Designing a minibinder for a Micromonosporaceae membrane protein

Target, possibly one domain of the protein: MKRSLASIALMGATVMLMSACQKTATGPLETRYELTGDAQATVTPSITSVDDSGEPRTVTEEKANVPWSQLLVINQGETVLEATPSKGALACRIVVEKKEVAKVTGASGQKVTCKAGVGE

Starting binder: VPDEDDVARIALAIAARLPPDGDYELEFVPASGDPPRRISLLLPRRRRPGARPRLSVERRSDDFTVSLHRRN

In silico complex, binder last:
Amino acid sequence: MKRSLASIALMGATVMLMSACQKTATGPLETRYELTGDAQATVTPSITSVDDSGEPRTVTEEKANVPWSQLLVINQGETVLEATPSKGALACRIVVEKKEVAKVTGASGQKVTCKAGVGE
Amino acid sequence: VPDEDDVARIALAIAARLPPDGDYELEFVPASGDPPRRISLLLPRRRRPGARPRLSVERRSDDFTVSLHRRN
Repeated sequence: MKRSLASIALMGATVMLMSACQKTATGPLETRYELTGDAQATVTPSITSVDDSGEPRTVTEEKANVPWSQLLVINQGETVLEATPSKGALACRIVVEKKEVAKVTGASGQKVTCKAGVGE
Repeated sequence: VPDEDDVARIALAIAARLPPDGDYELEFVPASGDPPRRISLLLPRRRRPGARPRLSVERRSDDFTVSLHRRN
């Protein structure tokens, strides 16, 4: 076995600083909500978002046709899309800043719930 | 017809400049006659300012009109 040489391997560095920047440096976030399913179905979509202020805010729509989509601008926190189809199976999807963060396909006639953390 | 990416970019830019005193709604009305798009801006509620903003802002372009209203 030969001797190992100097391994002052300690790089300097920059290493760790994660400085508390994991915080929500975020400003507003583009968030898109989608429901797909039977083209003859209707839905009553309900979006609930909770940001760092702690107060939930809800956006609902009376009877809407499928396919359905909605764009909101929200801040970091939690967001939930719920809907029940009038018939057939329904799928929900949440896209935050162009990245899909939730997708659920429900059984025929059943409520679907998509839930995601936003801006972590 | 406004592109989804353009609509999102405009909505984000407006939201970044609004005071954190409640929720707002944007409405995009295309010059093409396509249906309007409505986008809710759910801003943090940090405080109410002393004066209530009565925002009714409208901007027109060749492709669409954007209006901003306070959401109850």

All structures and binding outcomes here are computed predictions, not measurements.

Problem: Binder helix residues Glu4 and Val7 graze the target's Leu71, and Glu4 also brushes its Arg32. What does E4P+V7E do?

Solution: The design is predicted to bind worse and is dropped. Neither new residue keeps a steady contact, so the helix may lose some light support.

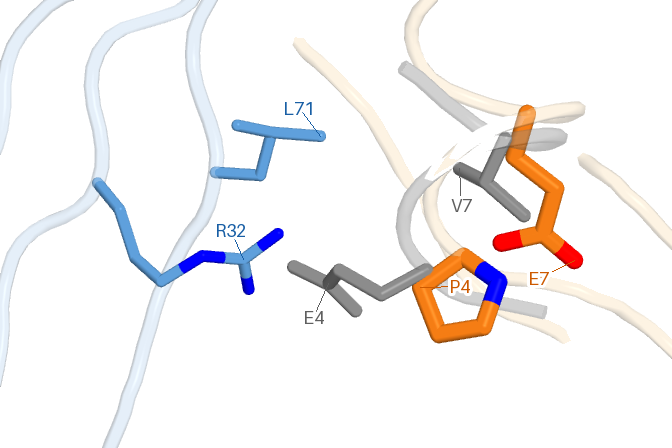
E4P+V7E near target Arg32 and Leu71, with old side chains gray, new ones orange and target residues blue. These views use one predicted model apiece and draw its polar contacts as dashes; only those that persist from model to model count as bonds in the text.

Problem: In the binder's second strand, Ser40 lies against target Leu72, and Leu42 against target Val59, Leu72 and Ile74. Both pair through their backbones with target Val73. How does S40P+L42F fare?

Solution: It is predicted to bind better and becomes the working design. The pairing survives, Pro40 adds target Val59, and Phe42 reaches target Ser49 and Arg57. The rings probably cover this largely hydrophobic surface more fully, though their contributions cannot be separated.

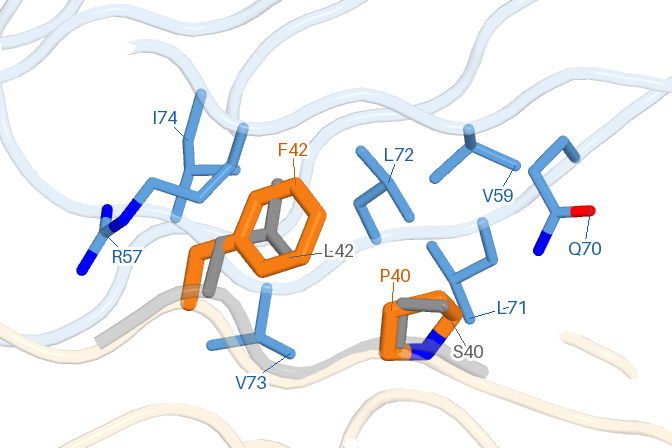
S40P+L42F beside target Arg57, Val59 and Gln70 through Ile74.

Problem: Binder Arg38 hydrogen-bonds through its backbone to target Gln70, while Phe42 covers the patch around target Leu72. What follows from R38T+F42Q?

Solution: The pair is predicted to be harmful and is discarded. Thr38 keeps the backbone bond. Gln42 hydrogen-bonds to target Ser49 and Asn75 but leaves Val59, Leu72 and Ile74, and the following binder loop loses contacts. Polar bonds seem a poor substitute for hydrophobic packing here.

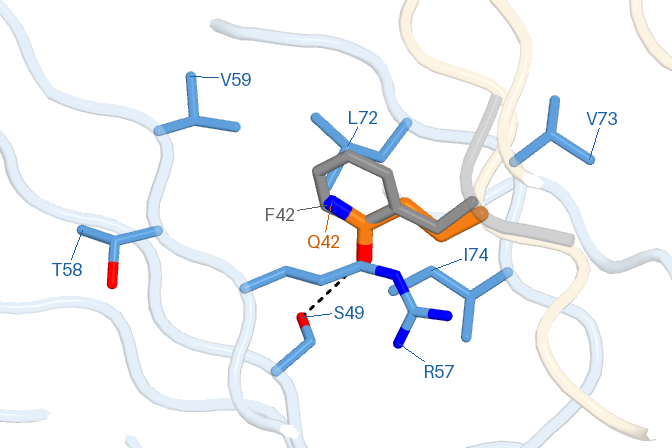
F42Q among target Ser49, Arg57, Val59, Leu72 and Ile74.

Problem: The binder's helical Ala8 rests on target Glu30, and its loop residue Asp23 forms a salt bridge with target Arg57. What about A8Q+D23W?

Solution: Predicted binding is far worse, with no reliable pose, so the working design stands. Crowding at position 8 or the lost charge pair could be responsible.

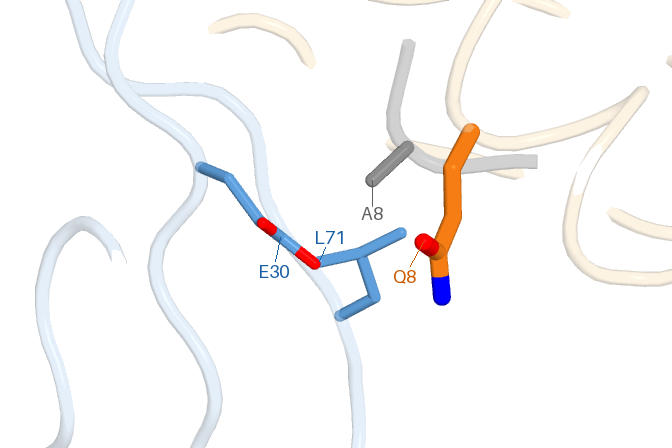
A8Q near target Glu30 and Leu71.

Problem: Val57 and Glu58, in the binder's third strand, have no steady target contact. Does V57T+E58I matter?

Solution: The swaps are predicted to be harmless but bring no gain and are not kept. Both positions stay off the interface, which probably explains the tolerance.

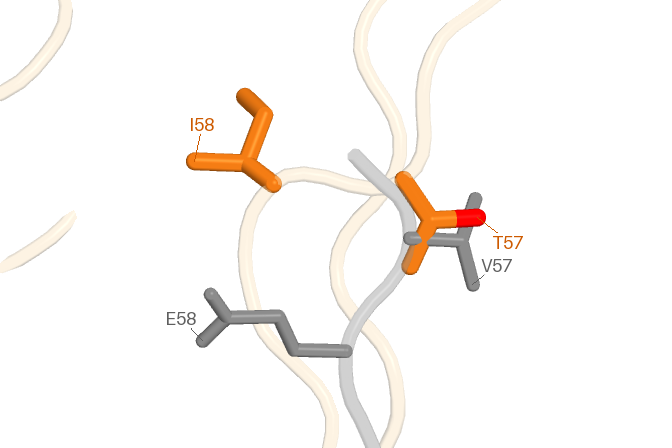
V57T+E58I, with no target residue close enough to draw.

Problem: Binder Ile39 sits against target Leu71 and Leu72, and Pro44, just past the strand, against target Asn75. How does I39V+P44E compare?

Solution: This design is predicted to bind better and takes over as the working design. Val39 retains target Leu71, and Glu44 makes a backbone hydrogen bond to target Arg57, which binder Leu43 gives up. Binder Phe42 leaves target Val59, but it and Leu43 gain backbone bonds to target Asn75. Removing proline may let the strand pairing extend, although neither swap is tested alone.

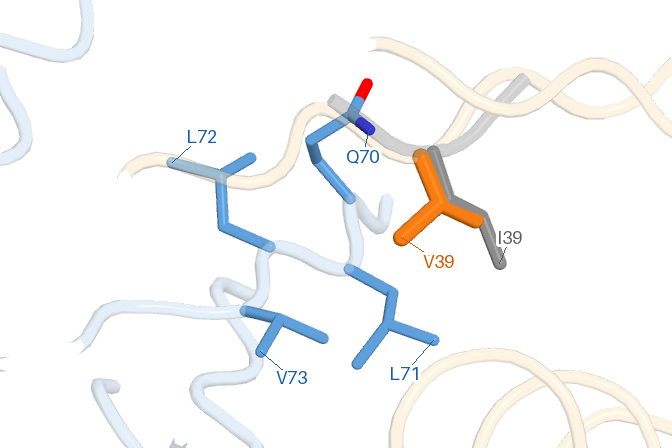
I39V beside target Gln70 through Val73.

Problem: The binder's helical Ala11 just reaches target Val73, and its loop residue Arg45 now leans on target Asn75. What does A11F+R45Y do?

Solution: It is predicted to bind far worse and is set aside. No dependable pose emerges, and either aromatic ring might fit poorly.

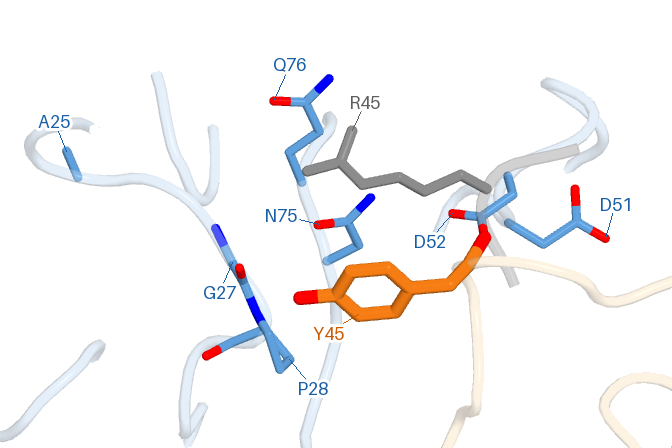
R45Y near target Pro28, Asp51, Asp52, Asn75 and Gln76.

Problem: Binder Glu4 now forms a salt bridge with target Arg32, and strand residue Leu41 presses on target Val73. What comes of E4D+L41V?

Solution: Predicted binding is about level, and the working design stays. Asp4 trades the salt bridge for packing and a backbone hydrogen bond with target Arg32. Val41 still meets target Val73, while binder Phe42 loses target Ile74. Gains and losses may cancel.

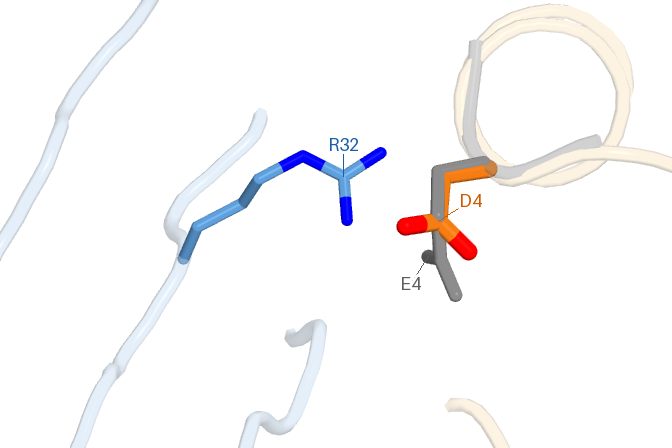
E4D beside target Arg32.

Problem: Binder Leu41 contacts target Val73, and Phe42 spans target Ser49, Arg57, Leu72 and Ile74. How does L41F+F42I fare?

Solution: The pair is predicted to be very harmful and is dropped. With no trustworthy pose to inspect, one can only infer that these central sites need the right shapes as well as hydrophobicity.

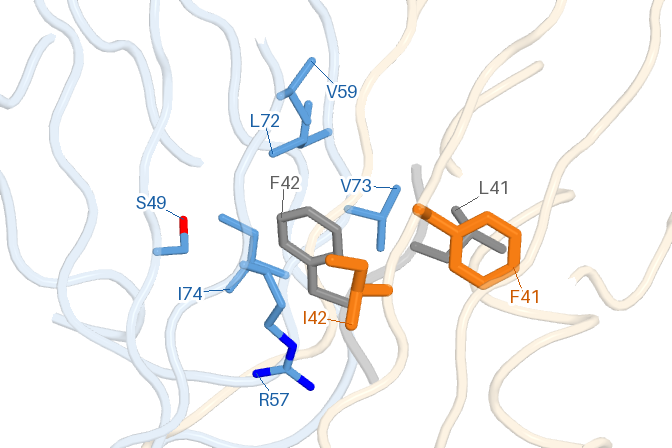
L41F+F42I, overlaid on the earlier pose, near target Ser49, Arg57 and Leu72 through Ile74.

Problem: Binder Val7 skims target Leu71, and Arg45 lies against target Asn75. What follows from V7W+R45Y?

Solution: The design is predicted to bind much worse, lacks a reliable pose and is discarded. R45Y is suspect after appearing in both this design and A11F+R45Y, but each also adds a bulky helix residue.

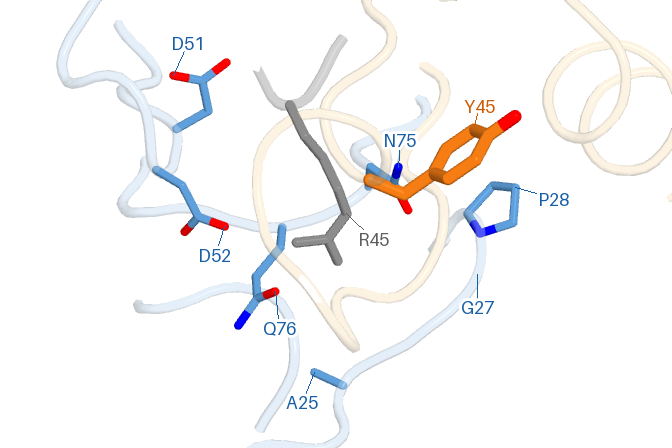
R45Y, overlaid on the earlier pose, near target Asp51, Asp52, Asn75 and Gln76.

Problem: The binder's helical Leu12 nestles against target Leu29, Glu30 and Val73, and Pro40 against target Val59 and Leu72. What about L12I+P40L?

Solution: Predicted binding falls, so the swaps are not kept. Both new residues keep the same partners, though binder Arg71 loses its hydrogen bond to the backbone of target Thr58. The contacts explain little of the decline.

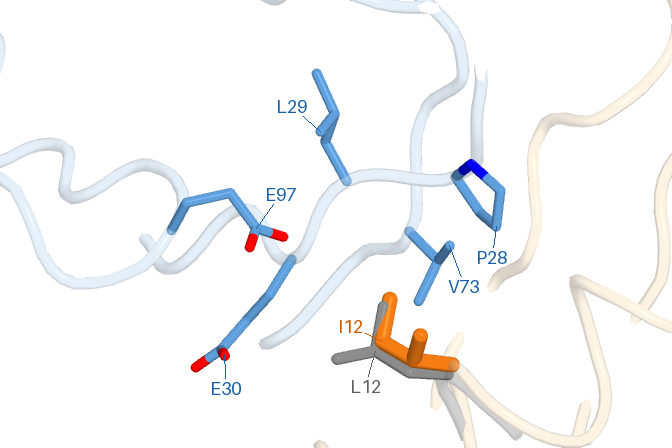
L12I near target Pro28, Leu29, Glu30 and Val73.

Problem: Binder loop residue Pro20 grazes target Asn75, and Leu41 rests on target Val73. What does P20G+L41F do?

Solution: It is predicted to bind far worse, again without a dependable pose, and is dropped. Phe41 may be too large, as L41F+F42I also suggests, but glycine could also loosen the loop.

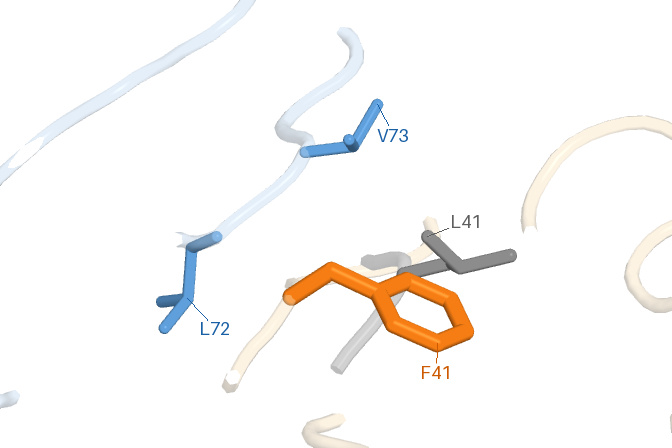
L41F, overlaid on the earlier pose, beside target Leu72 and Val73.

Problem: Arg48, in the binder loop after the pairing strand, has no steady target contact. Does R48P matter?

Solution: The swap is predicted to be helpful and enters the working design. Pro48 makes no steady contact either, but binder Leu43 now packs against target Asn75. Proline restricts the backbone, so it may steady the loop.

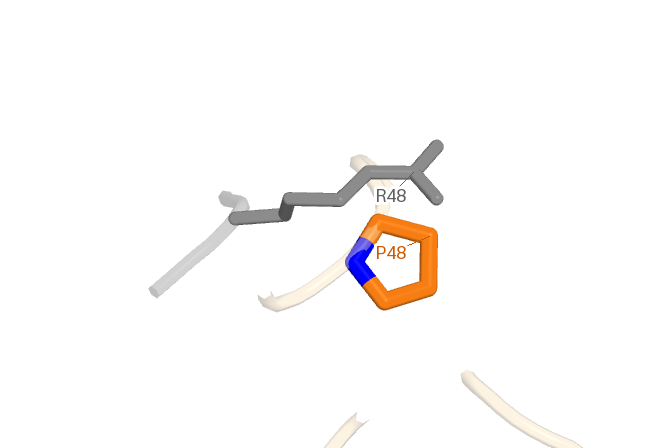
R48P, with the old binder overlaid on the new pose and no target residue close enough to draw.

Problem: Ser32, in another binder loop, also lacks a steady target contact. How does S32D compare?

Solution: Predicted binding hardly changes, and the swap is not kept. Asp32 stays off the interface. Binder Leu43 loses its packing on target Asn75, so that contact alone seems not to decide the outcome.

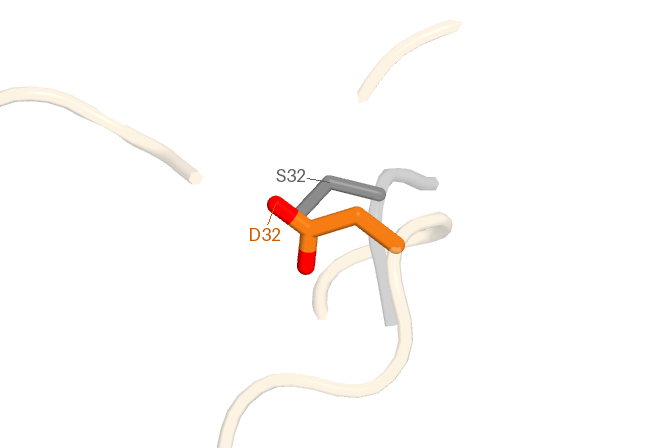
S32D, with no target residue close enough to draw.

Problem: Binder Pro20 lightly touches target Asn75, and Leu41 sits on target Val73. What comes of P20R+L41V?

Solution: The pair is predicted to be very harmful, yields no reliable pose and is discarded. A looser loop or a smaller side chain at 41 could be the cause.

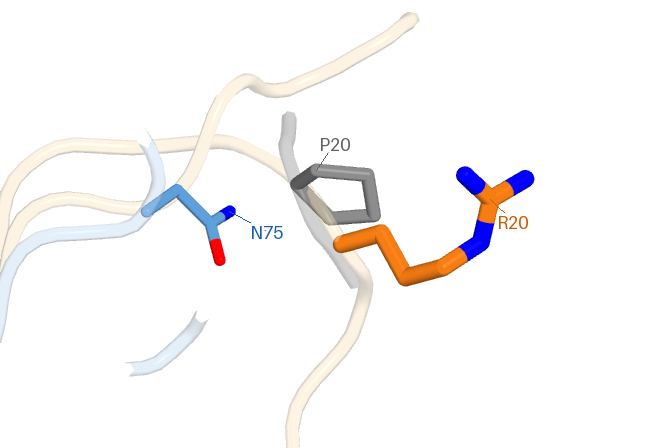
P20R, overlaid on the earlier pose, near target Asn75.

Problem: With binder Leu41 still against target Val73, what does L41V do alone?

Solution: It is predicted to bind far worse and is dropped. Val41 still touches target Val73, binder Arg45 gains a salt bridge with target Asp52, and binder Leu43 loses its packing on target Asn75. These shifts hardly explain so large a fall. Valine made little difference alongside E4D, before R48P, so its cost apparently depends on the surrounding sequence.

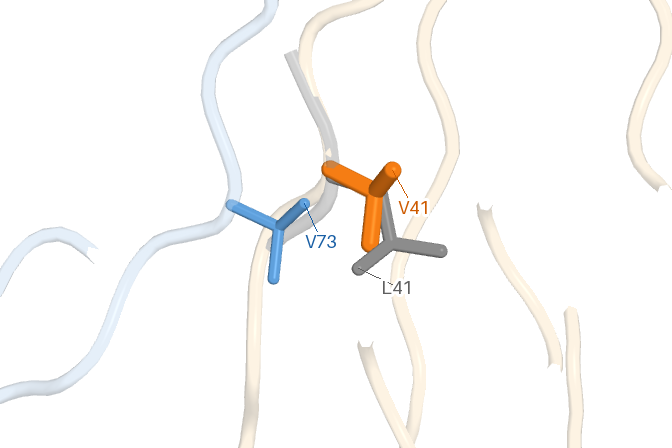
L41V beside target Val73.

The best design carries I39V+S40P+L42F+P44E+R48P and is predicted to bind far better than the start.

Final binder: VPDEDDVARIALAIAARLPPDGDYELEFVPASGDPPRRVPLFLERRRPPGARPRLSVERRSDDFTVSLHRRN

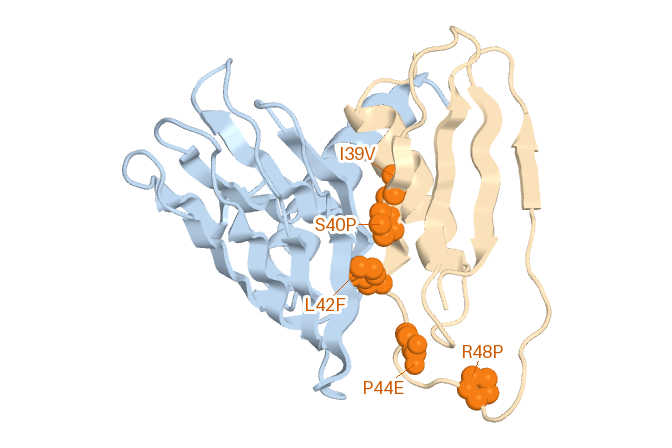
The final complex, with the target pale blue, the binder pale orange and changed side chains as orange spheres.

The predictions favor a binder strand that pairs with the target's backbone at Val73 and Asn75. Along it, they favor hydrophobic side chains: Val39 against target Leu71 and Leu72, Pro40 against Leu72, Leu41 against Val73, and aromatic Phe42 across Ser49, Arg57, Leu72 and Ile74. The following binder loop does best with Glu44 and Pro48.

On the binder helix, the favored design keeps small Ala8 and Ala15 against target Glu30 and Pro28, with Leu12 reaching target Val73. Its acidic Glu4, Asp5 and Asp23 meet target Arg32, Lys98 and Arg57, respectively, and its Arg47 meets target Glu55.

The predictions argue against replacing binder Leu41 or Phe42. They also discourage larger side chains at binder positions 7, 8 and 11, tyrosine at 45, and losing Pro20 or Asp23, though those warnings come only from paired swaps.